The binder covered a largely helical surface of a bacterial RNA polymerase sigma factor of the sigma-70 family. Aromatic and aliphatic side chains filled the middle of this surface, with charged residues on the helices and loops around them.

Target sequence: MNKGLDKYLEEIGKAKLLTIDEELELVKAVQQKGTDCDEMKQLEKASARFVVSVANQYKDKGLTLMELVDAGMVGLRRAAMKYDLKTDFKFIAYAVWWIRQAIIQAIEEKK

Starting design, a 76-residue minibinder: SEEEEEEAYINFMINFFGNVDVSDEEEGMKEFEEALEKWVEELRKQGFSEETIEELKKLARRDVPKLLKKLKEQQQ

This is the structural model for those sequences.
């Protein structure tokens, strides 16, 4: 039994959805500071359950779940830097496409 | 509740944009309409009111075309 993975999954399942204003504040800060900042860590924590949800669709493809999640976080960071702050749709809805593309790329690169 | 509605909305967006090919907007919109019909049935099974379902449909119809266009533009 992988207790570290189980603990991680339990903790991210408790995270509350960010409002659109909360998302915008974090994404704006990330775009100003780059992805190596506390705001990116907060965005990753709030988004982690969605990254896991996408990663689960690719289990059994040659990477562990955590490798898939790590790849998805690369996609999340790309989305944060590319998101148009003037839009009126949720950041996470935009980000999910980037998360998936990064996971697919990681799977292909492992071959 | 508003949290349940937002969760349902985000889950729909995750499932849809996780499977769509954004390079063909016309096909993406066809896939969206099909997914929307299935999602409405799921929302009814979960007990959401028809009023809430209509609000969620309107929101998806507002947001999905904008997202498809934005993602197509950004993928090069």
């Amino acid at each position: 039994m992988n207790k570290g993975l189980d603990k991680y999954l339990e903790e991210i399942g408790k995270a509350k959805l960010l409002t659109i204003d909360e998302e915008l504040e974090l994404v704006k800060a990330v775009q100003q500071k780059g992805t190596d900042c506390d705001e990116m860590k907060q965005l990753e924590k709030a988004s982690a359950r969605f990254v896991v949800s996408v990663a689960n669709q690719y289990k059994d493809k040659g990477l562990t779940l955590m490798e898939l999640v790590d790849a998805g976080m690369v996609g999340l960071r790309r989305a944060a830097m590319k998101y148009d702050l003037k839009t009126d749709f949720k950041f996470i809805a935009y980000a999910v496409w980037w998360i998936r593309q990064a996971i697919i790329q990681a799977i292909e690169e492992k071959k | 509740s508003e949290e349940e509605e937002e969760e349902a909305y985000i889950n729909f967006m995750i499932n849809f944009f996780g499977n769509v090919d954004v390079s063909d907007e016309e096909e993406g919109m066809k896939e969206f309409e099909e997914a929307l019909e299935k999602w409405v049935e799921e929302l009814r099974k979960q007990g959401f009111s028809e009023e809430t379902i209509e609000e969620l449909k309107k929101l998806a119809r507002r947001d999905v075309p904008k997202l498809l266009k934005k993602l197509k533009e950004q993928q090069q």

The binder's first helix lay against target F50, V54, I92 and V96, and its third helix against target F89, A93, Y94, W97 and W98. All structures and binding outcomes here were computational estimates, and none was measured. Each variant was made from, and compared with, the best design up to that point, called the parent.

## Variant 1: R62K

R62K ranked about level with the parent. On the binder's third helix, arginine had hydrogen-bonded to the backbone of target D88, whereas lysine formed a salt bridge with that residue. One polar contact apparently stood in for the other, and the swap was not kept.

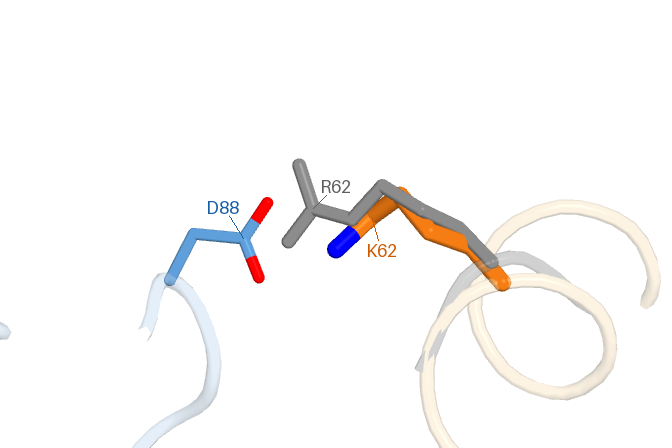
R62K beside target D88, with the old side chain in gray, the new one in orange and target residues in blue. Dashes in these pictures mark polar contacts in a single prediction; the text counts only contacts that most of the models share.

## Variant 2: L67P+Q74R

Predicted binding was far weaker with L67P+Q74R, and the model could not place the binder reliably. Binder L67 had rested on target F89, A93 and Y94, while Q74 had hydrogen-bonded to Y94 and the K82 backbone and touched W98. Proline lacks the backbone NH that a helix needs and plausibly distorted the third helix, though the arginine may have contributed. Both were discarded.

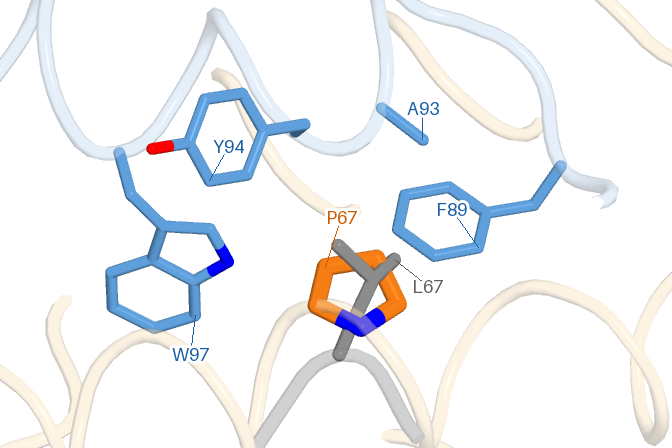
L67P with target F89, A93, Y94 and W97.

## Variant 3: E6L

E6L left predicted binding essentially unchanged. The first-helix glutamate had touched target L17 and formed a salt bridge with K90; leucine made nonpolar contact with both. Elsewhere, the binder's V20 backbone gained a hydrogen bond to target R100, and binder Q75 reached W97. The salt bridge seemed replaceable, but the parent stayed.

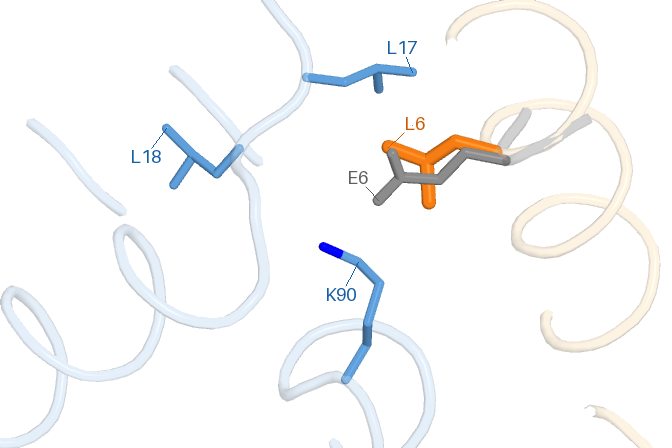
E6L among target L17, L18 and K90.

## Variant 4: N11D+M13D+Q74K

N11D+M13D+Q74K ranked far worse and gave no dependable binding mode. In the parent, binder N11 had only grazed target F50, M13 had covered A93, and Q74 had contacted K82, Y94 and W98. Aspartates beside a nonpolar surface were probably costly, since burying a charge strips away its water, but the three swaps could not be judged separately. None was retained.

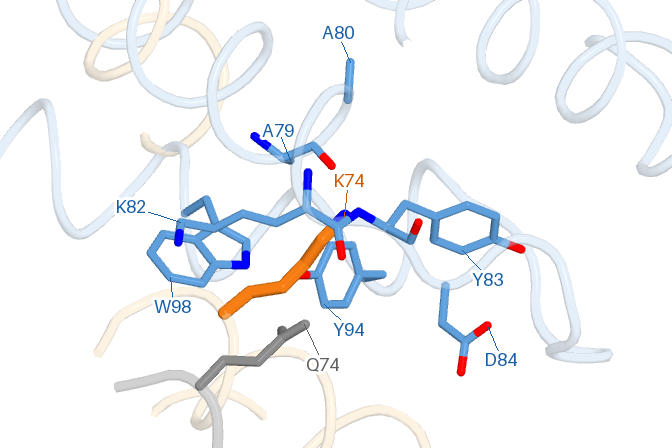
Q74K, with the variant overlaid on the earlier design's pose, near target A79, A80, K82, Y83, D84, Y94 and W98.

## Variant 5: I10Q

By the model, I10Q was less likely to bind. Isoleucine on the first helix had touched both F50 and I92 of the target, and glutamine kept only F50. A polar amide was presumably a poor match for these hydrophobic neighbors, so I10 remained.

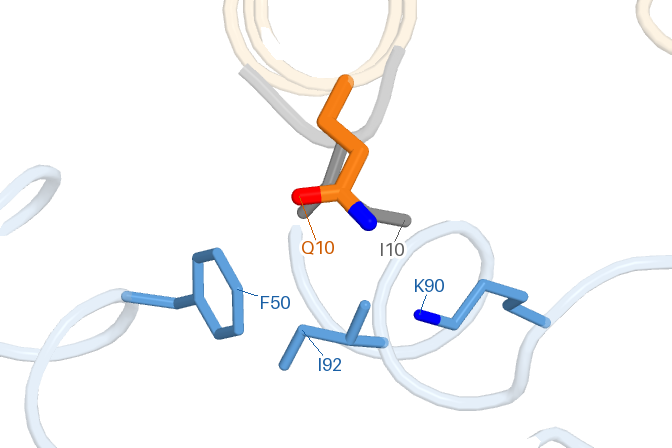
I10Q with target F50, K90 and I92.

## Variant 6: K66N+L67Y

K66N+L67Y underperformed by a wide margin in silico and was dropped. Asparagine still touched target F89 but gave up the lysine's salt bridge with D88, and binder R62 and D63 also lost their contacts with D88. Tyrosine met the same target residues as leucine: F89, A93 and Y94. The missing charge pair, a bulky ring shifting the helix, or both could have been responsible.

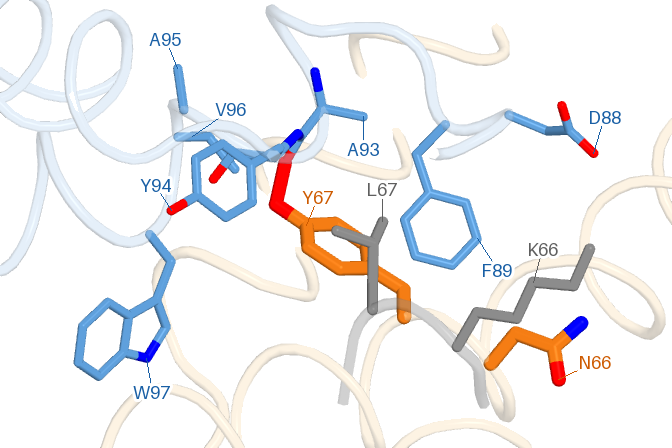
L67Y and K66N with target D88, F89, A93, Y94, A95, V96 and W97.

## Variant 7: F17N+Q74G

The ranking hardly moved with F17N+Q74G, and the parent was retained. Binder F17 had only brushed target V96, W97 and R100; asparagine settled against the first two and hydrogen-bonded to R100 through its backbone. Glycine at 74 kept a backbone hydrogen bond to target K82 but lost Y94 and W98. Binder K70 added contact with target D84 and Q75 with W97, while L67 left A93. Either gains offset losses, or the Q74 side chain mattered less than its contacts suggested.

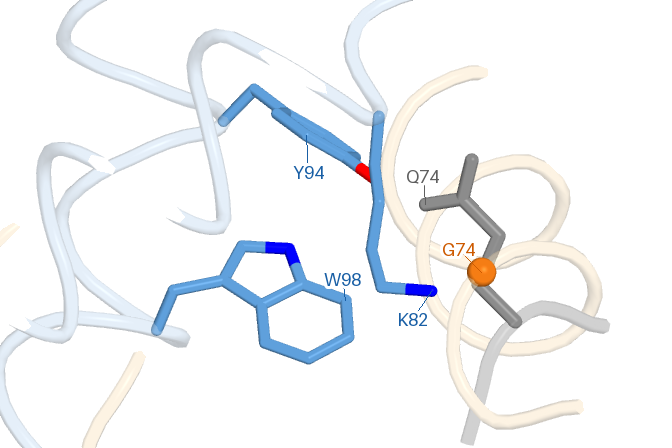
Q74G with target K82, Y94 and W98.

## Variant 8: V22I

V22I was expected to have little effect on affinity. This residue, in the loop after the binder's first helix, leaned on target W97 as either valine or isoleucine. The extra methylene found no new partner, and valine stayed.

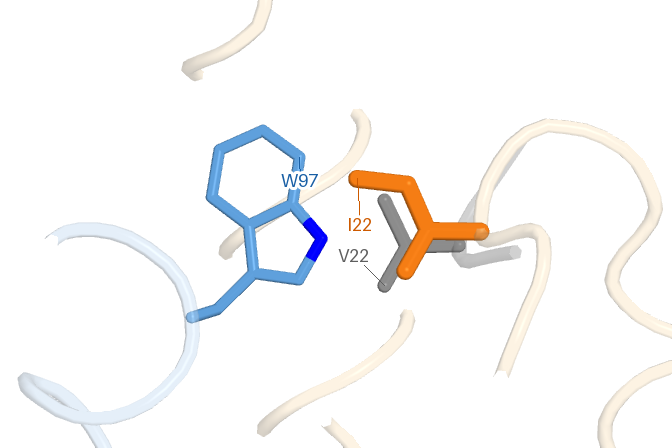
V22I against target W97.

## Variant 9: E6R+I14D

E6R+I14D was expected to reduce affinity sharply, and no trustworthy complex emerged. Binder I14 had nestled among target F50, V54 and V96, an unfavorable place for a carboxylate. Arginine at 6 also put a positive charge where glutamate had paired with target K90. Since variant 3 had tolerated losing that salt bridge, I14D was the stronger suspect, although repulsion from the arginine could not be excluded. Neither was kept.

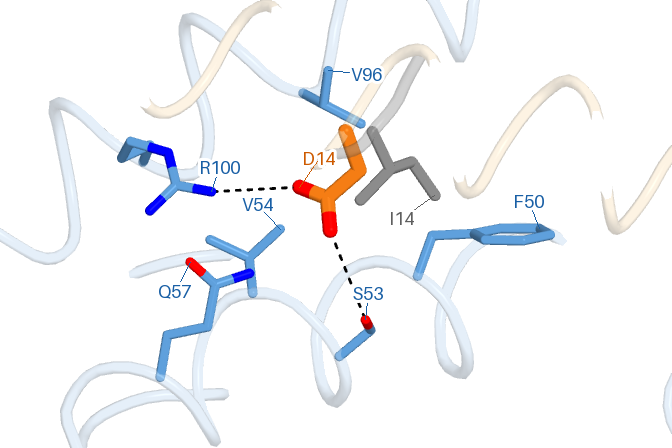
I14D with target F50, S53, V54, Q57, V96 and R100.

## Variant 10: N11Y+G18T+Q46A

N11Y+G18T+Q46A ranked better and became the parent. Where asparagine had skimmed target F50, tyrosine lay against F50 and S53. Glycine at 18 had scarcely reached target R100, whereas threonine touched Q57 and Y58 and hydrogen-bonded to R100 through its backbone. The backbones of binder F17 and V20 also bonded to R100. Position 46, on the second helix, had no lasting target contact before or after. Broader coverage by the first helix was a plausible explanation, but no swap was tested alone.

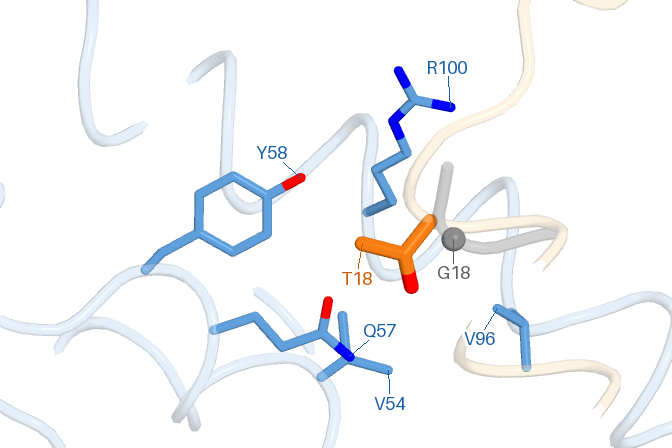
G18T with target V54, Q57, Y58, V96 and R100.

## Variant 11: V22I

On the new parent, V22I made no appreciable difference to predicted binding. Isoleucine took over valine's contact with target W97, while binder E3 lost touch with target L17. The two branched side chains again looked interchangeable, and the swap was not adopted.

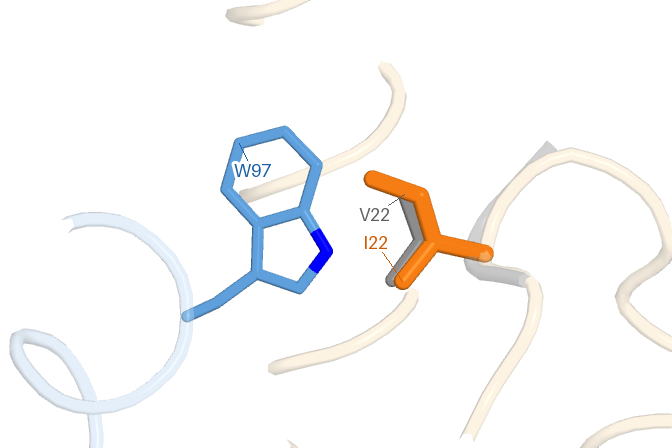
V22I next to target W97.

## Variant 12: F17W

F17W performed much like the parent in silico and was set aside. Phenylalanine had touched target V96, with its backbone bonded to R100. Tryptophan reached both V96 and W97, but that bond was lost and the binder's I14 backbone engaged R100 instead. Binder Y11 lost target S53, and T18 lost Q57 and R100. The larger ring seemed to gain contact at its neighbors' expense.

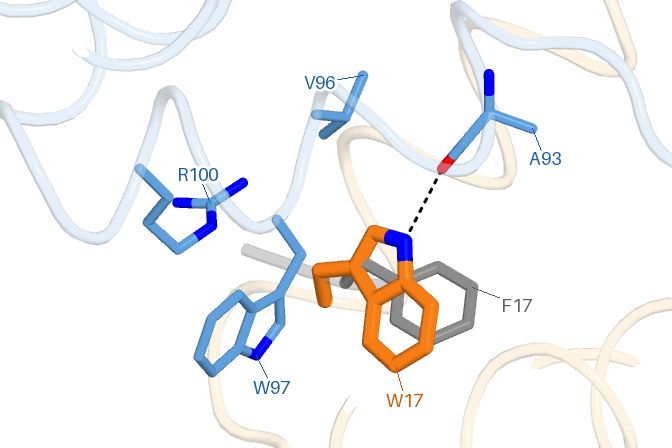
F17W with target A93, V96, W97 and R100.

## Variant 13: Y11E+I14H+K70N

With Y11E+I14H+K70N, the binder was far less likely to bind, by the model, and its placement became uncertain. The swaps removed the tyrosine on target F50 and S53, the isoleucine among F50, V54 and V96, and the lysine paired with D84. As in variant 9, a polar residue at 14 accompanied a large drop, but again it did not come alone. All three were rejected.

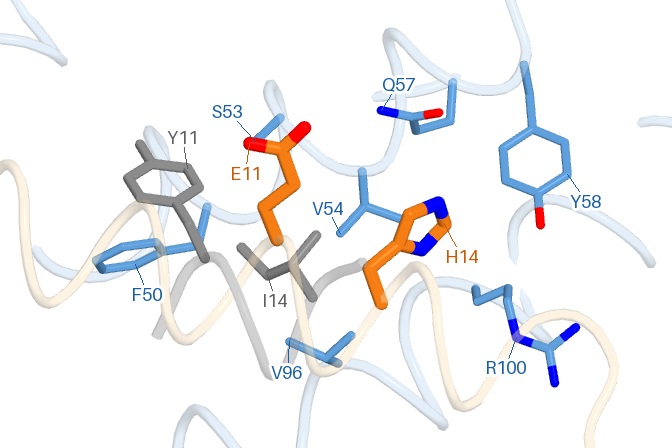
I14H and Y11E with target F50, S53, V54, Q57, Y58, V96 and R100.

## Variant 14: L67I

Predicted binding was stronger with L67I, which was carried forward. Isoleucine touched target F89, A93 and Y94 just as leucine had, and binder I14 lost V54, so the contacts did not explain the gain. Branching closer to the backbone may have given a snugger fit between the aromatic rings.

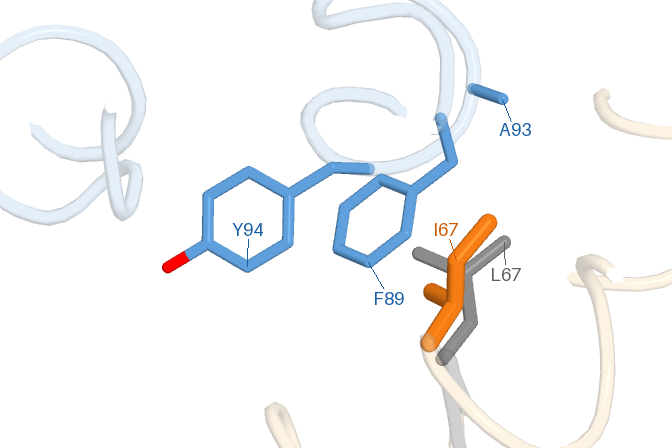
L67I against target F89, A93 and Y94.

## Variant 15: I10L

I10L ranked worse and was not kept. Leucine preserved the contacts with target F50 and I92 and added L17. Binder Q75 gained target W97, while T18 lost Y58. These changes gave no clear reason for the decline, but together with I10Q they suggested that this site was sensitive to shape as well as polarity.

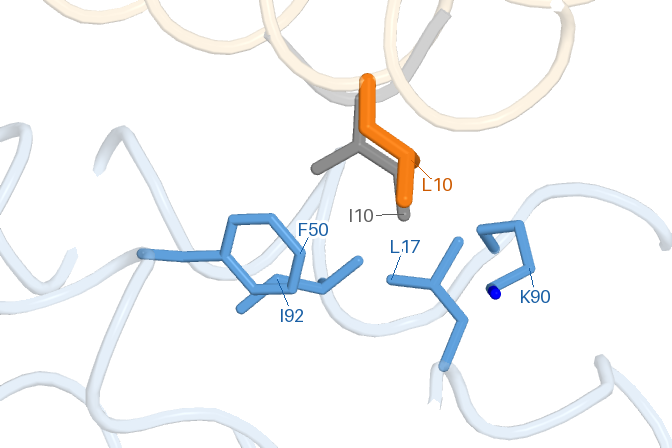
I10L with target L17, F50, K90 and I92.

## Variant 16: V22I+Q75A

V22I+Q75A outperformed the parent in silico, and both swaps were kept. Isoleucine maintained the loop's contact with target W97. Near the end of the third helix, glutamine had made only glancing contact with that tryptophan, whereas alanine sat against it. V22I had twice been neutral on earlier parents, which pointed toward the small, helix-favoring alanine or the combination, but Q75A was never tested alone.

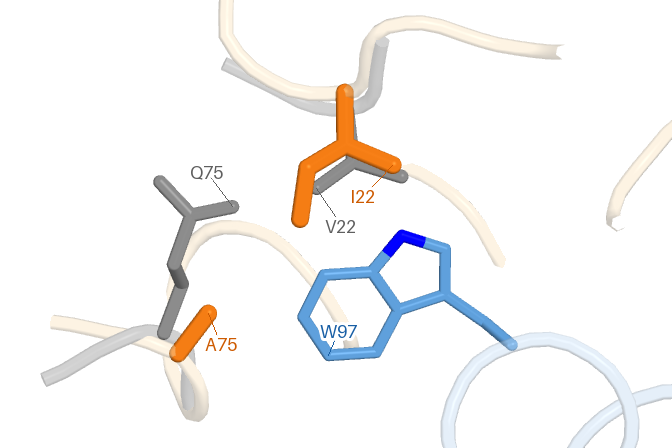
V22I and Q75A around target W97.

## The final design and the target's preferences

Variant 16 was the best design overall, carrying N11Y+G18T+V22I+Q46A+L67I+Q75A. It ranked far better than the start, and its interface was predicted with confidence.

Final sequence: SEEEEEEAYIYFMINFFTNVDISDEEEGMKEFEEALEKWVEELRKAGFSEETIEELKKLARRDVPKILKKLKEQAQ

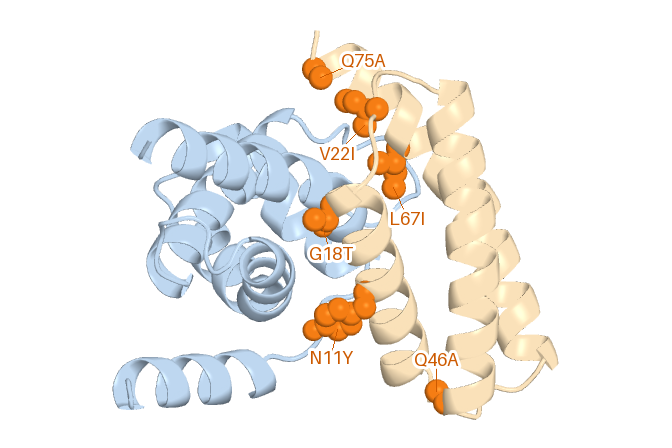
The whole final complex, with the target in pale blue, the binder in pale orange and side chains that differ from the start as orange spheres.

The predictions favored nonpolar side chains of the right shape across the center of the site. On the first helix, binder position 10 did best as isoleucine against target F50 and I92, beside M13 on A93 and I14 on F50 and V96. Tyrosine at 11 and threonine at 18, introduced together, extended coverage toward target S53, Q57 and Y58, while the binder backbone at 17, 18 and 20 engaged R100.

On the third helix, the model preferred isoleucine to leucine at 67, facing target F89, A93 and Y94. Binder L71, never varied, covered Y94, W97 and W98, and I22 and A75 joined it around W97. At the rim, the favored designs kept positive side chains at 62, 66 and 70 opposite target D88 and D84. Binder positions 6, 17, 22, 62 and 74 accepted some substitutions with little predicted change.

The predictions argued against glutamine or leucine at 10. With less certainty, because these swaps came in groups, they also argued against acidic residues at 11, 13 or 14, histidine at 14, proline or tyrosine at 67, and removing the lysines that paired with the target's aspartates.